Mutating a nanobody against K14165 from Mytilus

A phenylalanine, carried on a helix with loops nearby, was the most distinctive residue of this site on K14165, a protein from the mussel Mytilus. The binder was a nanobody of 116 residues. Every structure and binding effect described here was a computational prediction, not a measurement.

Target sequence: MSFVSQFAQLTDFLYLSSAFAITRERLLDFRITHIINCTLEAPSPNELEIKTTFLQIGDNPQSRLDEYFDKVADEINDVVMQGGNVLVHCLGGVSRSSTICIAYLMKHKKMKLKEAHDFVKSKRRIIRPNIGFWEQLVNYERKLFGSNTVNLIETSTGLIPDIYSDQTKNML

Starting nanobody: EVQLVESGGGLVQAGGSLRLSCAASGSSISTPISGWYRQAPGKQRVVVASIYNPDWISYSNSVKGRFTISRDNAKNTVYLQMNSLKPEDTAVYYCWLFSETLERYWGQGTQVTVSS

Computed backbone of the complex, before any changes:
Amino acid sequence: MSFVSQFAQLTDFLYLSSAFAITRERLLDFRITHIINCTLEAPSPNELEIKTTFLQIGDNPQSRLDEYFDKVADEINDVVMQGGNVLVHCLGGVSRSSTICIAYLMKHKKMKLKEAHDFVKSKRRIIRPNIGFWEQLVNYERKLFGSNTVNLIETSTGLIPDIYSDQTKNML
Amino acid sequence: EVQLVESGGGLVQAGGSLRLSCAASGSSISTPISGWYRQAPGKQRVVVASIYNPDWISYSNSVKGRFTISRDNAKNTVYLQMNSLKPEDTAVYYCWLFSETLERYWGQGTQVTVSS
């Protein structure tokens, strides 16, 4: 499957991937100037004059990724406004990094949470923030916009975002 | 089935050295991200070092300069050379792989005990 190798372009200047998709050639070809590494465990290149910010965060519901939402969203925006290109990644490009990209789109592109999630998923079909990160995004949406487009609901198999309720049958 | 077998742990005095080995079967070590975690008593399992092809390596700040991760593709084995060991390095050390199919695999762990 090629999702592992996908270097998903979210905007003209913002990319999302797994750690496996990162090669020296791609970093040069896409003129990546900054990397947001959302992992404890994935190595990053330290050459090519590419600045790397580490969010040393595990992929579990208890991790406080929301403590980084404002700072990292602002860092991404500042880099982009100065003409740089940003890669956001975690290990699988599924949960941690997608959550950061969604937070950025909410804050700086003024996308509400449902819209931001659907946009990122349209570019990378396998994204699936864990339930703790969904809670953090829901809270962030309320902070930014005063209302919510996604709410968490209780099901027989646990808490899920309401936008997954029809999709639970398809195991997103 | 992917299996990971660690060896090389033991008891050592502070300032000493150990070399951990992780022999993999059922998967090549050359394409996954691989490395070492450790878990001290009562603590979370935390990353120590990782290695990815083509040669990107990461270390936690607590071990940088003292530990060296490497691999031998012919033996399908990942190594952790641990020098200048300190009592706070005492932990169970786990080998791990993260595969291109987005699956994570763990070894059973090897105990390292550093006496002062």
């Amino acid at each position: 499957m090629s999702f592992v190798s996908q270097f998903a372009q979210l905007t003209d200047f913002l990319y999302l991937s797994s750690a496996f998709a990162i090669t020296r050639e791609r970093l040069l070809d896409f003129r990546i100037t900054h990397i947001i590494n959302c992992t404890l465990e994935a190595p990053s290149p330290n050459e090519l004059e590419i600045k790397t910010t580490f969010l040393q965060i595990g992929d579990n519901p208890q991790s406080r990724l929301d403590e980084y939402f404002d700072k990292v969203a602002d860092e991404i925006n500042d880099v982009v406004m100065q003409g740089g290109n940003v890669l956001v990644h975690c290990l699988g490009g599924v949960s941690r990094s997608s959550t950061i990209c969604i937070a950025y789109l909410m804050k700086h592109k003024k996308m509400k949470l449902k819209e931001a999630h659907d946009f990122v998923k349209s570019k990378r079909r396998i994204i699936r923030p864990n339930i703790g990160f969904w809670e953090q995004l829901v809270n962030y949406e309320r902070k930014l916009f005063g209302s919510n487009t996604v709410n968490l609901i209780e099901t027989s198999t646990g808490l899920i975002p309401d936008i997954y309720s029809d999709q639970t049958k398809n195991m997103l | 089935e992917v299996q990971l077998v660690e060896s090389g742990g033991g008891l050592v005095q502070a300032g000493g050295s150990l070399r951990l080995s992780c022999a993999a079967s059922g998967s090549s070590i050359s394409t996954p991200i691989s490395g070492w975690y450790r878990q001290a008593p009562g603590k979370q399992r935390v990353v120590v070092a990782s290695i990815y092809n083509p040669d990107w390596i990461s270390y936690s700040n607590s071990v940088k300069g003292r530990f060296t991760i490497s691999r031998d593709n012919a033996k399908n084995t990942v190594y952790l050379q641990m020098n200048s060991l300190k009592p706070e390095d005492t932990a169970v050390y786990y080998c791990w792989l993260f595969s291109e199919t987005l699956e994570r695999y763990w070894g059973q762990g090897t105990q390292v005990t550093v006496s002062s």

Numbering runs sequentially along each chain and follows no antibody scheme. At the start, the binder's Ile33, Tyr52, Phe98 and Glu100 surrounded that phenylalanine, Phe20, while its CDR2 lay along the target's loop from Leu40 to Glu47. Each mutant was made from, and compared with, the best design so far, called the reference.

When F98Y and L102R were applied to CDR3, predicted binding fell sharply. Phe98 had rested against the target's Phe20, Leu91 and Gly92, and Leu102 against its Val4. The mutant could not be placed reliably, so its contacts were unknown. Adding a hydroxyl and a charge to this largely nonpolar patch may have been costly, but the two effects could not be separated.

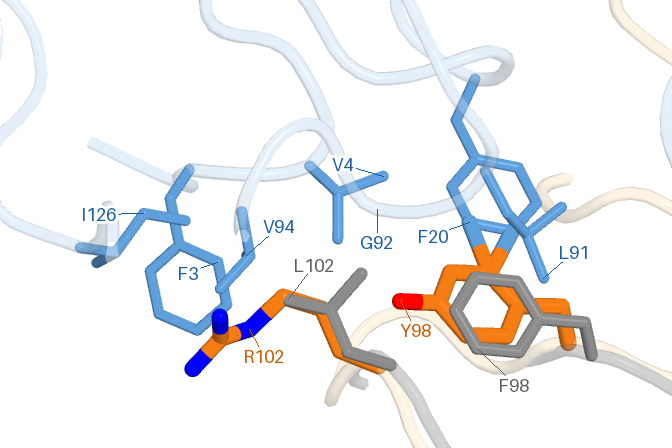
L102R and F98Y near the target's Val4, Phe20, Leu91 and Gly92, with old side chains gray, new ones orange and target residues blue. Throughout, dashed lines are the polar contacts of just the one model drawn; the text counts only contacts that most of the models share.

Consider I57T with E100L. The pair helped predicted binding and became the reference. In CDR3, Leu100 lay against the target's Phe20 as the glutamate had, and a hydrocarbon plausibly suited that ring better than a carboxylate, which is costly to strip of water. In CDR2, Ile57 had only grazed the target's Pro43, and Thr57 added faint contact with Ser44 and Asn46. Either mutation could have contributed.

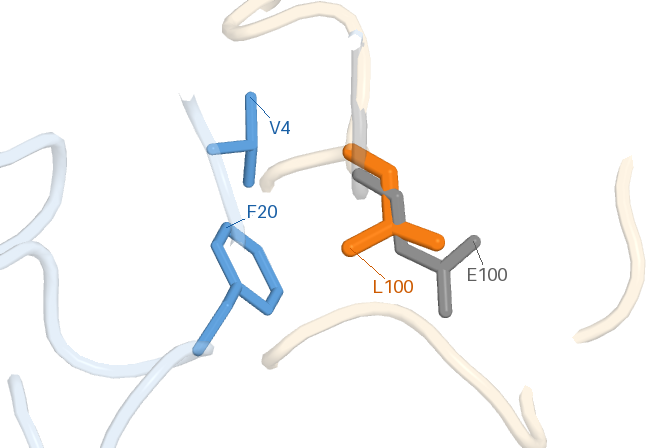
E100L beside the target's Val4 and Phe20.

With Y52K, S58E and L102I, the computed result was a large loss of binding. Tyr52 had hydrogen-bonded to the backbone of the target's Phe20 and pressed on both that residue and Pro43. Ser58 had also met Pro43, and Leu102 the target's Val4 and Phe20. No dependable binding geometry emerged. Two new charges beside nonpolar rings were a possible cause, though the altered branching at position 102 could also have mattered.

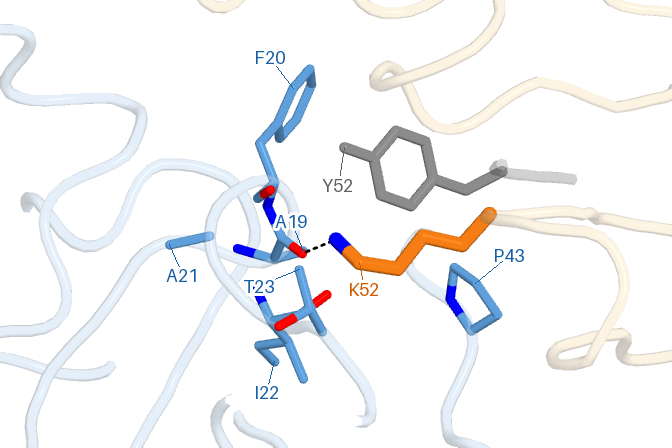
Y52K with the target's Ala19 through Thr23 and Pro43.

The change to Y52D and F98M made the binder's modelled hold much looser. Both aromatic rings had touched the target's Phe20, and the mutant's position was too uncertain to read new contacts. Aspartate would put a charge between the target's Phe20 and Pro43, while methionine would replace a flat ring with a flexible chain. Neither was tested alone.

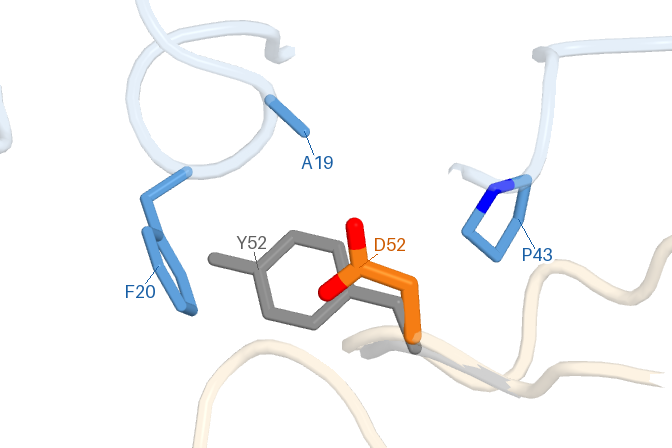
Y52D, laid onto the earlier design's pose, near the target's Ala19, Phe20 and Pro43.

Y52V and T101S left the nanobody a weaker binder in the prediction. Val52 still met the target's Pro43 but gave up the tyrosine's packing and hydrogen bond at Phe20. The binder's Val47 also lost the target's Glu41, and its Trp56 lost Ser44. Position 101 in CDR3 made no lasting contact in either form, so the unreplaced interactions with Phe20 seemed the likelier cause.

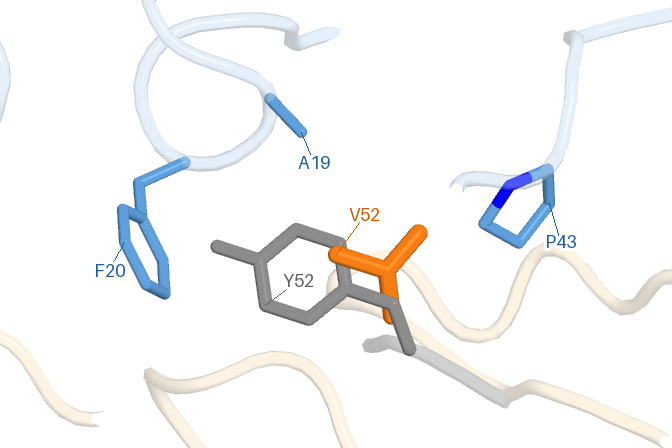
Y52V beside the target's Ala19, Phe20 and Pro43.

P32N and S34V, placed in CDR1 of the reference, shifted predicted binding favorably, and both were kept. Asn32 only brushed the target's Phe20, as the proline had, and position 34 stayed out of steady contact. The binder's Ser58 even lost its packing on the target's Pro43. The contacts did not explain the gain, though a change in loop shape was conceivable.

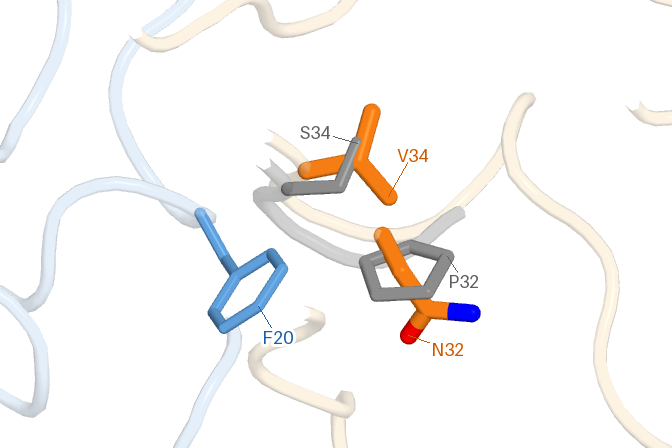
P32N and S34V near the target's Phe20.

When Y52M, W56T and T57Y were applied to CDR2, computed binding went down. Trp56 had spread across the target's Ile22, Thr23, Ser44, Pro45 and Glu47, with a hydrogen bond to Glu47, whereas the small Thr56 reached only Pro43 and Ser44. Met52 lost the tyrosine's hold on the target's Phe20 and just skimmed Ala19 and Pro43. Tyr57 hardly touched the target, so its ring probably made up for neither loss.

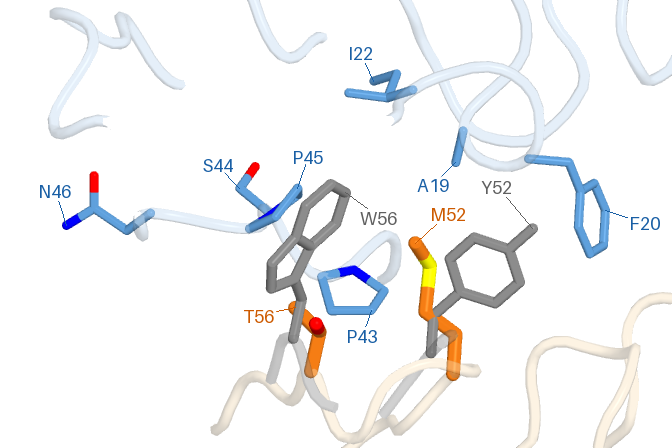
W56T and Y52M with the target's Ala19, Phe20, Ile22 and Pro43 through Asn46.

Take T31D with N53P. This pair badly hurt predicted binding. Position 31 in CDR1 brushed the target's Phe20 before and after, and position 53 in CDR2 had no steady contact either way. Their neighbors shifted, however. Tyr52 stopped packing on the target's Phe20, and Ile33 and Ser50 left its Pro43, although the binder's Tyr37, Tyr52 and Ser58 gained the target's Glu41, Ala42 and Pro43, respectively. Proline restricts the backbone and may have reshaped CDR2, but the new charge could not be excluded.

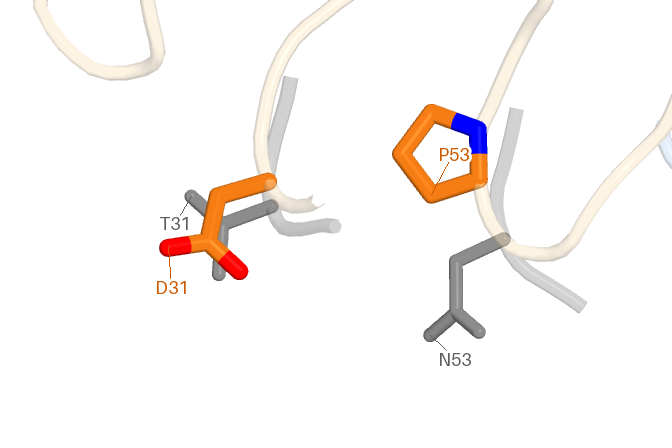
T31D and N53P, with no target residue close enough to be drawn.

With N32W, Y52M and W56N, the predicted result was a severe loss of binding. Met52 and Asn56 packed only on the target's Pro43, giving up the hydrogen bonds to Phe20 and Glu47 and the tryptophan's broad coverage. The binder's Ser58 regained Pro43 while Ile33 and Ser50 lost it. Trp32, for all its size, merely grazed the target's Phe20. Removing both CDR2 aromatics again looked costly, though their shares remained unknown.

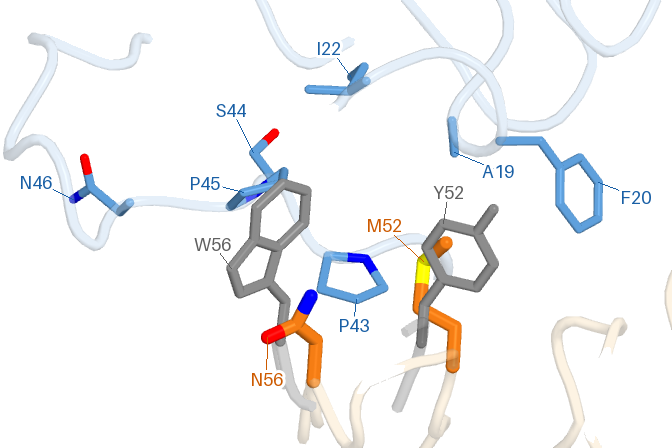
W56N and Y52M with the target's Ala19, Phe20, Ile22 and Pro43 through Asn46.

The change to F98Y and S99R made the modelled hold neither appreciably tighter nor looser, and the reference stood. Tyr98 kept the target's Phe20 and Leu91 but lost Gly92. Arg99, like the serine, scarcely touched Phe20. A tyrosine ring could apparently do the phenylalanine's job, which pointed suspicion at L102R in the first mutant, although the backgrounds differed.

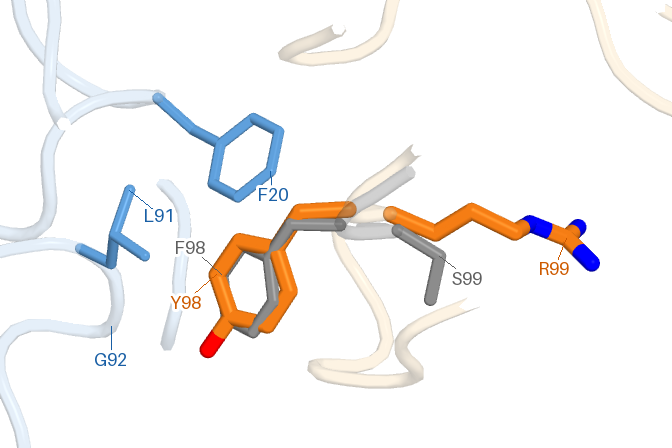
F98Y and S99R near the target's Phe20, Leu91 and Gly92.

S50G and L100M left the nanobody a far weaker binder by computation. Ser50, in CDR2, had hydrogen-bonded to the backbone of the target's Glu41 and sat against Pro43. Glycine, lacking a hydroxyl, kept only a faint touch on Glu41, and the binder's Ile33 also came off Pro43. Met100 packed on the target's Phe20 as leucine had, making the lost hydrogen bond the more likely explanation.

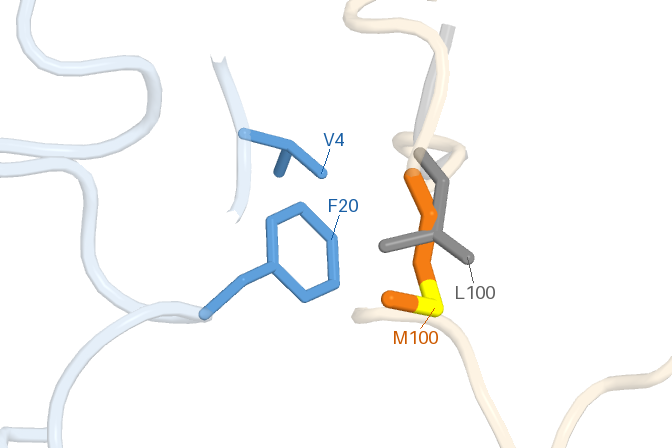
L100M beside the target's Val4 and Phe20.

S50I and S99I, placed in the reference, shifted predicted binding steeply downward. Ile50 lost the serine's hydrogen bond and only skimmed the target's Glu41, Ala42 and Pro43, while position 99 remained marginal. The binder's Val47 moved from the target's Leu40 and Glu41 to Pro43, its Ile33 left Pro43, and both Ile33 and Tyr52 picked up Ala19. A bulky nonpolar group where a hydroxyl had fitted may have pushed the binder out of position.

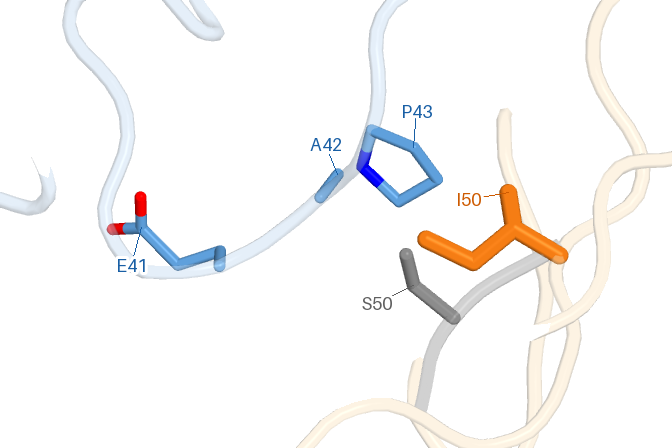
S50I against the target's Glu41, Ala42 and Pro43.

When S28N, D55G, S58G and R104S were applied, computed binding went up, and all four were carried forward. Arg104, in CDR3, had formed a salt bridge with the target's Glu41 but also sat near the target's positive Arg96. Ser104 made no steady contact, so relief from repulsion may have offset the lost bridge. Positions 28 and 55 stayed clear of the target, and position 58 went from grazing its Leu40, Ala42 and Pro43 to grazing Pro43 alone. The target's Gly92 passed from the binder's Phe98 to Leu102. No single mutation could be credited.

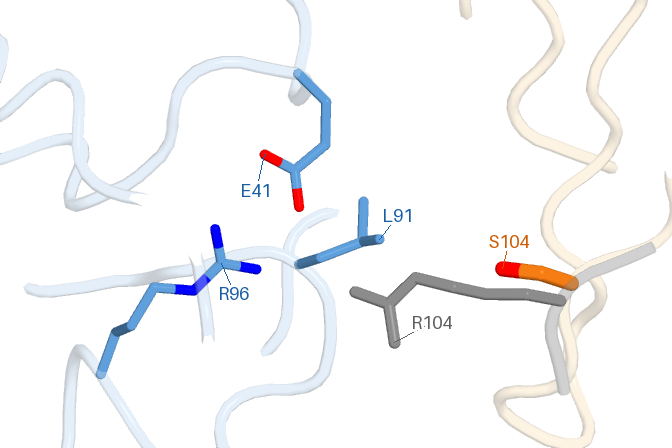
R104S near the target's Glu41, Leu91 and Arg96.

Consider N32H with L102K. Together they greatly hurt predicted binding. Leu102 had nestled against the target's Val4, Phe20 and Gly92, but the lysine only brushed Val94. His32 lost a faint contact with Phe20, and the binder's Ile33 and Ser50 came off the target's Pro43. As with arginine earlier, a charged side chain at position 102 seemed a poor match for this nonpolar patch.

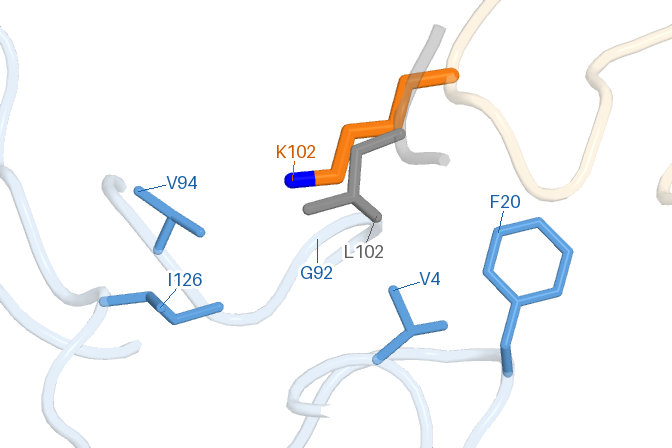
L102K near the target's Val4, Phe20, Gly92 and Val94.

With I51F, Y52F, G58V and F98L, the modelled result was a heavy loss of binding. No trustworthy complex was obtained, leaving the cause open. Phe52 lacked the hydroxyl that had presumably bonded to the target's Phe20 backbone, and Leu98 removed a ring from the target's Phe20 and Leu91. Positions 51 and 58, which had only grazed the target's Pro43, both gained bulk.

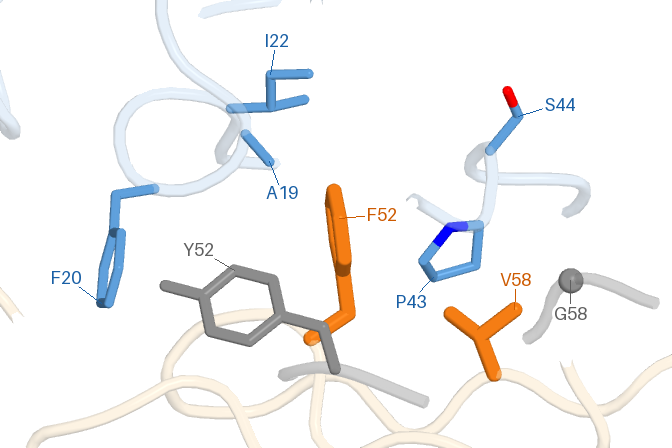
Y52F and G58V near the target's Ala19, Phe20, Ile22, Pro43 and Ser44.

The change to I33W, S50H, W96K and L100Y made the predicted hold far looser. Ile33 had packed on the target's Phe20 and Pro43, Ser50 had bonded to its Glu41 backbone, Trp96 had covered Glu41 and Leu91, and Leu100 had met Phe20. The mutant found no well-defined position. Three larger side chains may have crowded the interface, while lysine replaced a broad packing surface with a charge.

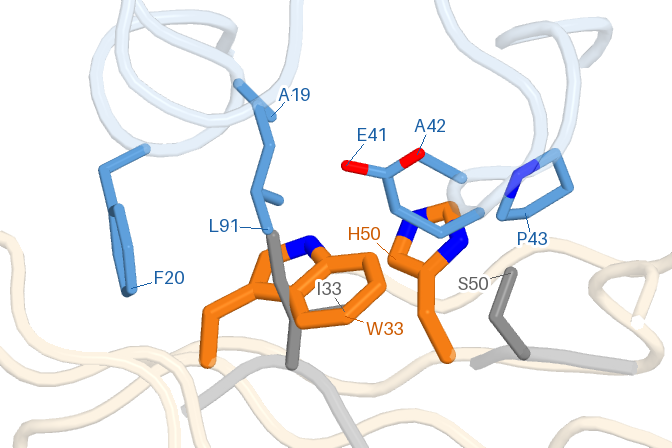
I33W and S50H near the target's Phe20, Glu41, Pro43 and Leu91.

Y52V, P54A and S99T left the nanobody a stronger binder in the prediction, and all three were kept. Val52 packed on the target's Ala42 and Pro43 and again let go of Phe20. This time, however, the binder's Asn53 took over both the packing and the backbone hydrogen bond. Ala54 brushed the target's Ile22 where proline had brushed Glu47, and position 99 stayed marginal. Leu100 gained the target's Val4, while Ile33 and Ser50 lost Pro43 and Trp56 lost Ser44. Removing the proline may have freed CDR2 to bring Asn53 forward, but other mutations had also accumulated since the earlier Y52V mutant.

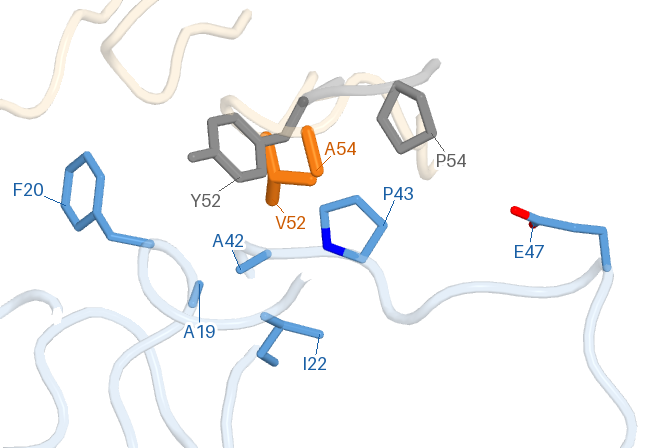
Y52V and P54A near the target's Phe20, Ile22, Ala42, Pro43 and Glu47.

This mutant was the best overall, with a confidently modelled interface and far better predicted binding than the start. It carried S28N, P32N, S34V, Y52V, P54A, D55G, I57T, S58G, S99T, E100L and R104S.

Final nanobody: EVQLVESGGGLVQAGGSLRLSCAASGSNISTNIVGWYRQAPGKQRVVVASIVNAGWTGYSNSVKGRFTISRDNAKNTVYLQMNSLKPEDTAVYYCWLFTLTLESYWGQGTQVTVSS

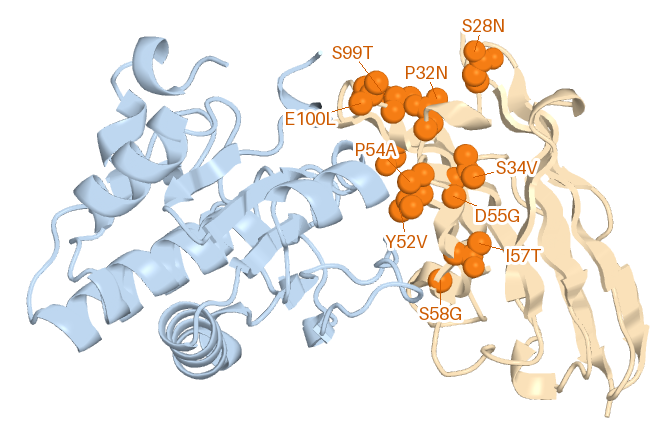
The whole final complex, with the target pale blue, the binder pale orange and side chains that differ from the start shown as orange spheres.

For this target, the predictions favored a nonpolar surround for its Phe20 and nearby Val4 and Leu91, supplied by the binder's Ile33, Trp96, an aromatic ring at position 98, and leucines at 100 and 102. They also favored a hydrogen bond to the Phe20 backbone, from either Tyr52 or Asn53, with valine at 52 succeeding only when Asn53 stepped in. Along the target's loop, the preferred binder kept Val47 against Leu40 and Glu41, a small hydroxyl at position 50 for the Glu41 backbone, and a broad Trp56 reaching from Ile22 to Glu47. The binder's salt bridge to Glu41 was dispensable.

Because mutations always came in groups, the warnings were inferences. The predictions argued against charges at binder positions 52 and 102, replacing Ser50, shrinking Trp56, losing the ring at 98, putting proline at 53, and leaving the target's Phe20 backbone without a partner.